The starting design is an antibody Fv modelled against the multifunctional methyltransferase subunit TRM112-like protein, with its heavy-chain loops doing most of the contacting and the light chain helping out. All structures and binding effects here are computer predictions, not measurements.

Target: MKLLTHNMLTSKCMKGVTVGYPLKINAFDVKVSEVDFNPEFVSRIIPKLDWNVLYNAAESIGQVEDMPKSIVDDYENNTDFLKKVHRVLLEVEVINGELVCPETGRKFPISNGIPNMLLNEDEV

Starting Fv: VH: QVELVQSGAEVKKPGESLKISCKGSGYTDTYDFVGWVRQAPGKGLEWMGEILPGEGLIEYSPSFQGQVTISADKSISTAYLQWSSLKASDTAMYYCAREGPKTTALAYWGQGTLVTVSS VL: DIALTQPASVSGSPGQSITISCTGTSSDVGYGNDRSWYQQHPGKAPKLMIYEDSKRPSGVSNRFSGSKSGNTASLTISGLQAEDEADYYCSSFLKPRRRTVFGGGTKLTVL

This is the structural model for those sequences.
Amino acid sequence: MKLLTHNMLTSKCMKGVTVGYPLKINAFDVKVSEVDFNPEFVSRIIPKLDWNVLYNAAESIGQVEDMPKSIVDDYENNTDFLKKVHRVLLEVEVINGELVCPETGRKFPISNGIPNMLLNEDEV
Amino acid sequence: QVELVQSGAEVKKPGESLKISCKGSGYTDTYDFVGWVRQAPGKGLEWMGEILPGEGLIEYSPSFQGQVTISADKSISTAYLQWSSLKASDTAMYYCAREGPKTTALAYWGQGTLVTVSS
Amino acid sequence: DIALTQPASVSGSPGQSITISCTGTSSDVGYGNDRSWYQQHPGKAPKLMIYEDSKRPSGVSNRFSGSKSGNTASLTISGLQAEDEADYYCSSFLKPRRRTVFGGGTKLTVL
């Protein structure tokens, strides 16, 4: 699971859940893999993210490094910043672990980098 | 200049499958979310879901989860909307729409694909 | 899921100002949901008129203005013209789920 994916996942479809975001990450296995750097994509996606959730998720799995707590001014022209975001957003991957609903504690397994967000009929 | 060009109108029978397309140009669809919007005859707009083609991230409206499949082929800048078994109630105009730069608002719209499902 | 309530119709005379309301539910409070407005003429695709509550895209007349107070967004059209006769949809973008929700639409008639 890439942290881009985590930034967009909720458990709000689950019965009795009001917010369901952010999901807590229990990472059992984390891999960092090289992904071709695309500054245009990173520049366009940054304003569409919850930045605090991304930062806190990366910190919780030991992968925040020197990424700033806030989006820097004129970030579109700051290649060093865009590279830091690219690494955290796209190159860091939780291979095995679980996502946990912040309200109910319901666990969603991550296996081979894929979170299973499927709910049973009695959970909807 | 961003353009979204949709596949042509379709006339189908209940139970038939269908896949309609939305091809983007001017900017690559891989960098922005592409959404699908239904409008039944004489009715309002209904958001069906979206895809980020570069990462294959898909979100469905609860009303359409399990009813349709959204997909993309980033190599040809094309998003798809697909039914395995059409119903008469699927008769509608279907628009693709793309988010604008740095906004989640739907700034760019295709011309629409009219789907008619009748026995 | 969120519901956006709009009046079914509004009318005005040429040169008047009119306002279309769009009220959401309280369940979306706290995520900073943005309101947008779309114009749709018969047989045509929707056109974005207002985004991020009050911003106009390039090429949209300054006769169109948007505002939001609490859960209620408003689209105001000043100096009403015959070509403004169309359907108007508000929308909300729901974070973090990345969902767009449309209101039921408002038919504007210019009399």
């Amino acid at each position: 699971m890439k942290l881009l994916t985590h930034n967009m996942l909720t458990s709000k479809c689950m019965k009795g859940v009001t917010v369901g975001y952010p999901l807590k990450i229990n990472a059992f296995d984390v891999k960092v893999s090289e992904v071709d750097f695309n500054p245009e994509f990173v520049s366009r996606i940054i304003p569409k993210l919850d930045w605090n959730v991304l930062y806190n998720a990366a910190e919780s799995i030991g992968q925040v490094e020197d990424m700033p707590k806030s989006i820097v001014d004129d970030y579109e022209n700051n290649t060093d910043f865009l590279k830091k975001v690219h690494r955290v957003l796209l190159e860091v991957e939780v291979i095995n672990g679980e996502l946990v609903c912040p309200e109910t504690g319901r666990k969603f397994p991550i296996s081979n980098g894929i979170p299973n967000m499927l709910l049973n009929e009695d959970e909807v | 200049q961003v353009e979204l060009v949709q596949s042509g109108a379709e006339v189908k029978k209940p139970g038939e499958s269908l896949k309609i397309s939305c091809k983007g140009s001017g900017y690559t669809d891989t960098y922005d979310f592409v959404g699908w919007v239904r409008q039944a005859p004489g009715k309002g707009l209904e958001w069906m879901g979206e895809i980020l083609p570069g990462e294959g991230l898909i979100e469905y409206s609860p009303s359409f989860q399990g009813q349709v499949t959204i997909s993309a082929d980033k190599s040809i800048s094309t998003a798809y909307l697909q039914w395995s078994s059409l119903k008469a109630s699927d008769t509608a105009m279907y628009y693709c729409a793309r988010e604008g730069p740095k906004t989640t608002a739907l700034a760019y719209w295709g011309q629409g694909t009219l789907v008619t499902v009748s026995s | 899921d969120i519901a956006l309530t709009q009046p079914a119709s509004v009318s005005g005379s040429p040169g008047q100002s009119i306002t279309i309301s769009c009220t959401g539910t309280s369940s979306d409070v706290g995520y900073g949901n943005d309101r947008s407005w779309y114009q749709q003429h018969p047989g045509k695709a929707p056109k974005l008129m207002i985004y991020e509550d009050s911003k106009r895209p390039s090429g949209v007349s300054n006769r169109f203005s948007g505002s939001k107070s609490g859960n209620t967004a408003s689209l105001t059209i000043s100096g009403l013209q015959a070509e403004d006769e169309a359907d108007y949809y508000c929308s909300s973008f729901l974070k973090p789920r990345r969902r767009t929700v449309f209101g039921g639409g408002t038919k504007l008639t210019v009399l």

Numbering is sequential along each chain, not by an antibody scheme. Binder residues are marked HC (heavy chain) or LC (light chain), and unmarked residues belong to the target.

HC Phe33, HC Leu57 and LC Arg98 gather around target Met8, while HC Tyr31 lies against Asn38 and Phe41. Several salt bridges accompany this packing, including HC Glu55 with Lys2, HC Asp32 with Arg44 and Lys48, and HC Glu99 with Lys48.

HC p.Glu55Ser with LC p.Pro96Tyr likely disfavors complex formation. In CDR-H2, serine gives up the salt bridge to target Lys2 and most of the contact with Leu4. In CDR-L3, tyrosine keeps proline's contact with Tyr21 but loses Thr10. The missing charge pair is a plausible cause, though the mutations aren't tested separately. The starting design stays the parent, meaning the best design so far.

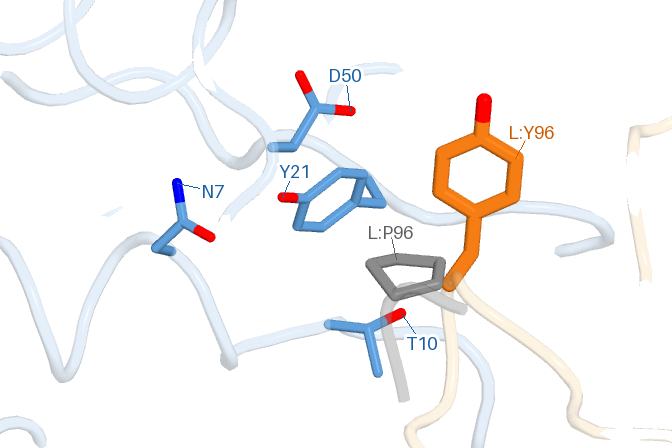
LC p.Pro96Tyr, with the old side chain in gray, the new one in orange, and target Asn7, Thr10, Tyr21 and Asp50 in blue. Dashes in these pictures mark polar contacts in a single prediction; only those that persist from model to model count as bonds in the text.

It seems that HC p.Pro101Asp, placed in the parent, is favorable to predicted binding. This CDR-H3 proline only grazes target Arg44, whereas aspartate rests against it. An acid should suit that positive neighbor, although no salt bridge appears in this model. The variant becomes the parent.

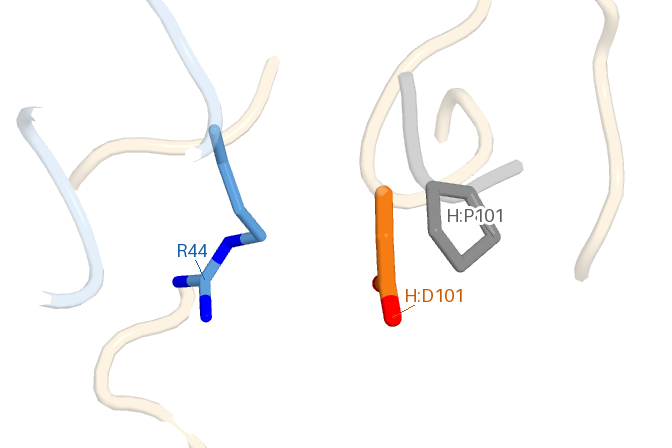
HC p.Pro101Asp beside target Arg44.

Next comes HC p.Phe33Leu with LC p.Arg98Asn, and the result is predicted to be a far looser binder than the parent. Both the CDR-H1 ring and the long CDR-L3 arginine lean on target Met8, and neither replacement does. The Fv shifts, finding other contacts but losing those of HC Leu57 with Thr5 and HC Lys102 with Glu76. Uncovering the hydrophobic methionine probably contributes, and the pair is dropped.

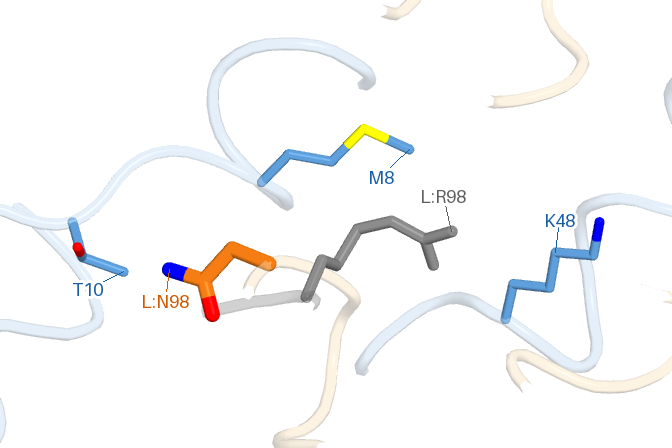
LC p.Arg98Asn with target Met8, Thr10 and Lys48.

Placing HC p.Asp32Tyr and LC p.Arg97Lys in the parent favorably shifts computed binding. In CDR-H1, a salt bridge to target Arg44 gives way to tyrosine packing, a common way to accommodate arginine. The CDR-L3 change removes only faint contacts with Thr10 and Lys12. As the Fv resettles, HC Asp29 hydrogen-bonds to Asn38, HC Tyr31 makes a backbone hydrogen bond to Arg44, and HC Phe33 reaches Ile45, while CDR-H3 loses some contacts with Arg44 and Lys48. Neither mutation can take sole credit, and both join the parent.

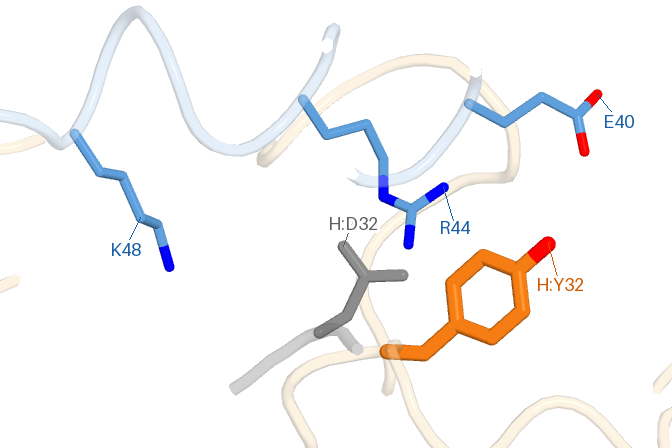
HC p.Asp32Tyr with target Glu40, Arg44 and Lys48.

The predicted consequence of HC p.Lys102Pro with LC p.Leu94Ile is weakened binding. The CDR-H3 position only brushes target Arg44 either way, and the CDR-L3 position has no lasting contact. Nearby, HC Asp101 trades its backbone hydrogen bond to Arg44 for a salt bridge, so proline may be reshaping the loop. Neither mutation is kept.

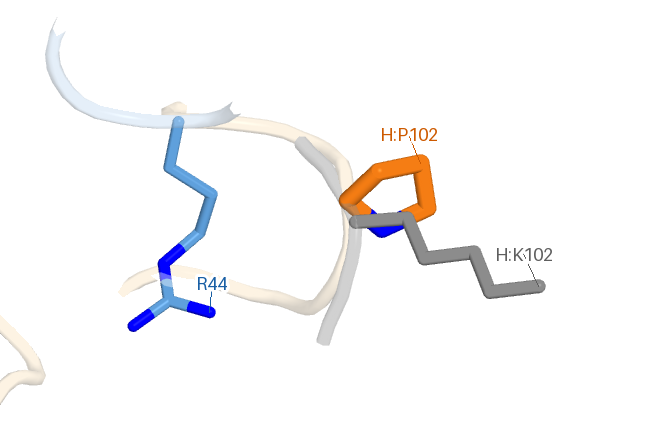
HC p.Lys102Pro near target Arg44.

One would expect the HC p.Leu57Ile variant to bind about as tightly as the parent. This CDR-H2 side chain stays on target Leu4 and exchanges Thr5 for Met8. That helical patch apparently accepts either hydrophobic shape, and the parent keeps leucine.

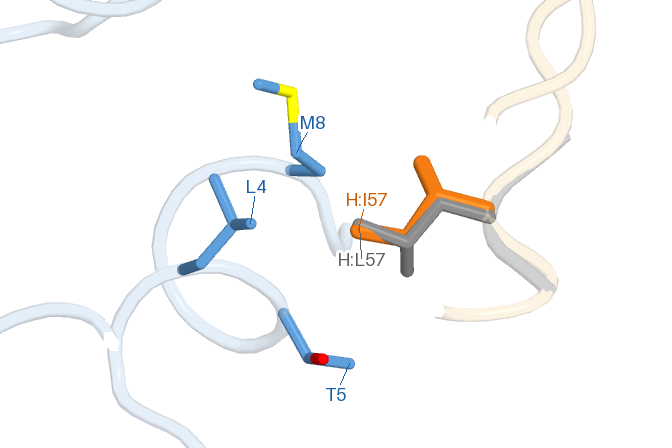
HC p.Leu57Ile with target Leu4, Thr5 and Met8.

HC p.Glu55His with LC p.Phe93Ser is predicted to strongly disfavor complex formation. Histidine loses the salt bridge to target Lys2 and merely skims Leu4, Phe41 and Leu90. Serine removes the CDR-L3 ring that lies against Lys48. The Fv moves, restoring the HC Glu99 bridge to Lys48 but bringing LC Arg99 near the likewise positive Lys12. Either loss could matter, and the parent stands.

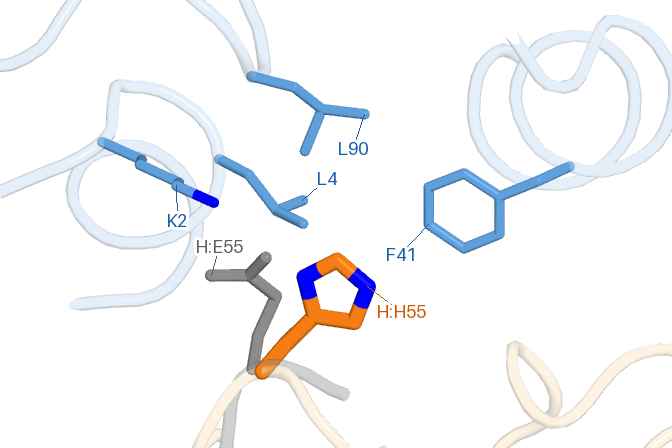
HC p.Glu55His with target Lys2, Leu4, Phe41 and Leu90.

HC p.Asp29Phe seems highly unfavorable to modelled binding. The CDR-H1 aspartate hydrogen-bonds to target Asn38, which a phenyl ring cannot do, and the ring finds no stable partner. HC Tyr31 takes over Asn38, but both it and HC Asp101 lose their backbone hydrogen bonds to Arg44. The small polar contact may therefore hold its neighbors in register. Aspartate stays.

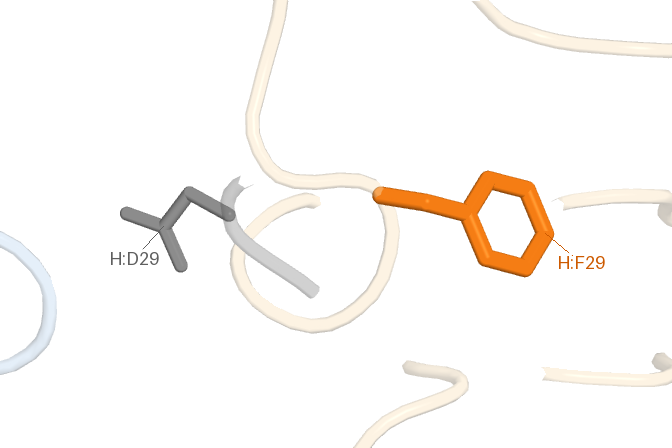
HC p.Asp29Phe, with the old binder laid onto the new pose and no target residue close enough to draw.

With LC p.Pro96Ser, the resulting binder is predicted to be about as tight as the parent. In the current pose, neither residue at this CDR-L3 position holds on to the target. Elsewhere, LC Lys95 gains packing against Pro47 and HC Phe33 loses Met8, changes that may offset each other. Proline is retained.

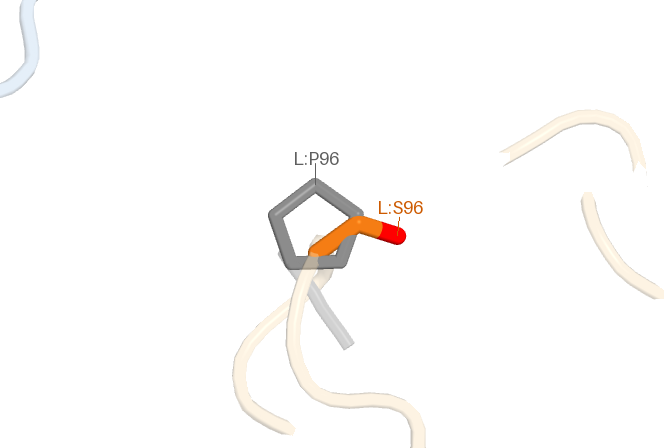
LC p.Pro96Ser, with no target residue near enough to show.

HC p.Tyr32Phe, placed in the parent, leaves computed binding roughly where it was. Either ring sits against target Arg44, suggesting that the hydroxyl adds little. The parent keeps tyrosine.

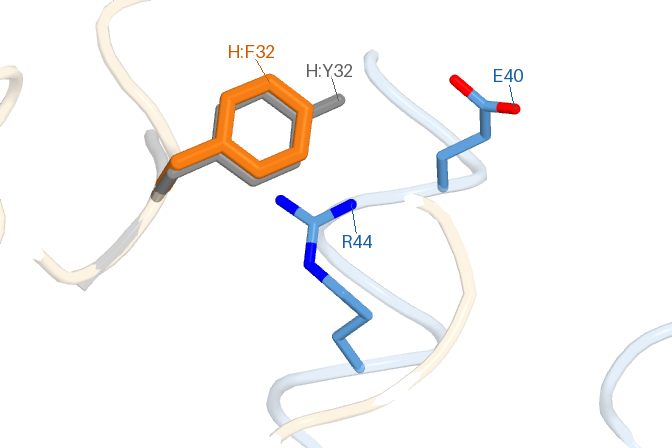
HC p.Tyr32Phe with target Glu40 and Arg44.

The expected consequence of HC p.Leu52Thr with HC p.Glu59Pro is greatly weakened binding. In the parent's CDR-H2, the leucine rests on target Phe41, while the glutamate hardly reaches Met8 and Lys12. The variant cannot be placed reliably, so its contacts are unknown. Threonine may offer too little hydrophobic surface, or proline may distort the backbone. Both are discarded.

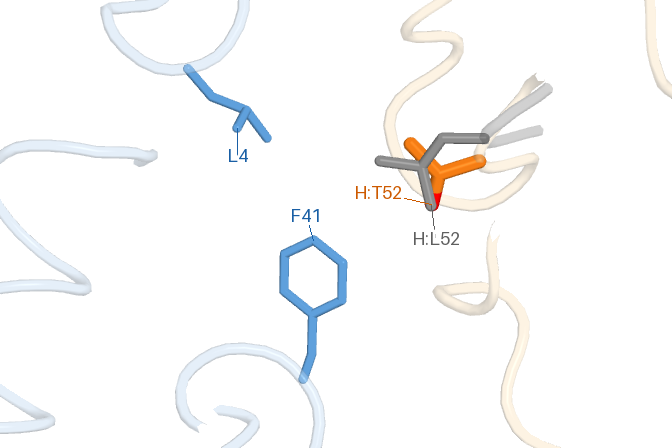
HC p.Leu52Thr with target Leu4 and Phe41.

One would expect the variant carrying HC p.Glu99Lys and LC p.Phe93Leu to bind far more weakly than the parent. The CDR-H3 charge reversal breaks a salt bridge to target Arg44 and puts a positive group near Lys48, while leucine fails to keep the ring's contact with that lysine. The Fv shifts and sheds hydrogen bonds to Asn38, Arg44 and Tyr21. Repulsion and lost packing may both contribute, and the parent is unchanged.

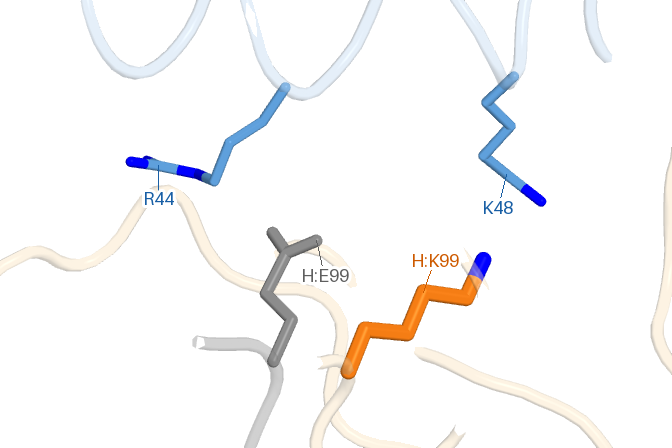
HC p.Glu99Lys with target Arg44 and Lys48.

HC p.Phe33Trp with HC p.Glu55Trp likely disfavors complex formation by a wide margin. The parent's phenylalanine nestles among target Met8, Ile45 and Lys48, and its glutamate pairs with Lys2. No trustworthy arrangement emerges for the variant, so crowding and the lost charge are only possible explanations. Neither tryptophan is carried forward.

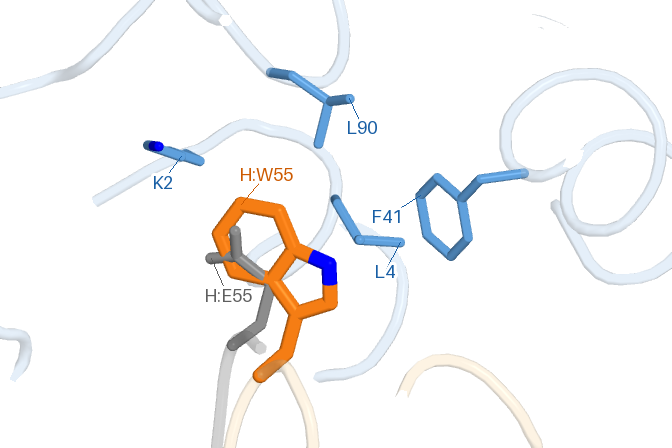
HC p.Glu55Trp with target Lys2, Leu4, Phe41 and Leu90.

It seems that HC p.Tyr32Phe with HC p.Val34Leu is largely inconsequential for predicted binding. The ring again lies on target Arg44, and neither valine nor leucine at the other CDR-H1 site engages the target. HC Phe33 loses its Lys48 contact at little apparent cost. The parent is retained.

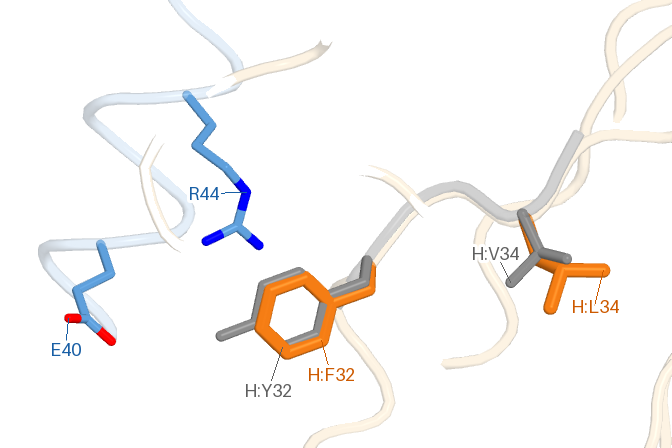
HC p.Tyr32Phe and HC p.Val34Leu with target Glu40 and Arg44.

The best design overall carries HC p.Asp32Tyr, HC p.Pro101Asp and LC p.Arg97Lys. It is predicted to bind far better than the start, with a confidently modelled interface.

Final Fv: VH: QVELVQSGAEVKKPGESLKISCKGSGYTDTYYFVGWVRQAPGKGLEWMGEILPGEGLIEYSPSFQGQVTISADKSISTAYLQWSSLKASDTAMYYCAREGDKTTALAYWGQGTLVTVSS VL: DIALTQPASVSGSPGQSITISCTGTSSDVGYGNDRSWYQQHPGKAPKLMIYEDSKRPSGVSNRFSGSKSGNTASLTISGLQAEDEADYYCSSFLKPKRRTVFGGGTKLTVL

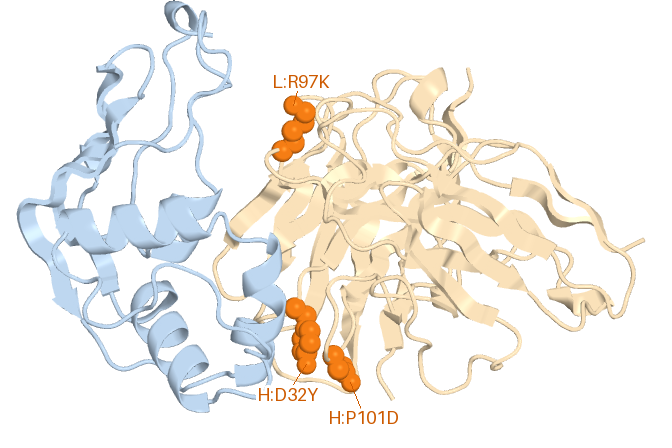
The final complex, with the target pale blue, the binder pale orange and side chains that differ from the start as orange spheres.

The predictions favor surrounding target Arg44 and Lys48 with both acids and aromatic rings. Arg44 takes a salt bridge from HC Glu99, a backbone hydrogen bond from HC Asp101, and tyrosine or phenylalanine at HC 32. Lys48 pairs with HC Glu50 and rests against LC Phe93. The hydrophobic surface of Leu4, Met8, Phe41 and Ile45 suits HC Phe33, HC Leu52 and either leucine or isoleucine at HC 57. Polar contacts complete the site: HC Asp29 with Asn38, HC Glu55 with Lys2, and LC Arg98 with Asn7 and Tyr21.

The clearest thing to avoid is a bulky hydrophobic ring at HC 29. On evidence from paired mutations only, the predictions also discourage removing the acid at HC 55, reversing the charge at HC 99, resizing HC Phe33, shrinking HC Leu52, LC Phe93 or LC Arg98, and putting proline at HC 59 or HC 102.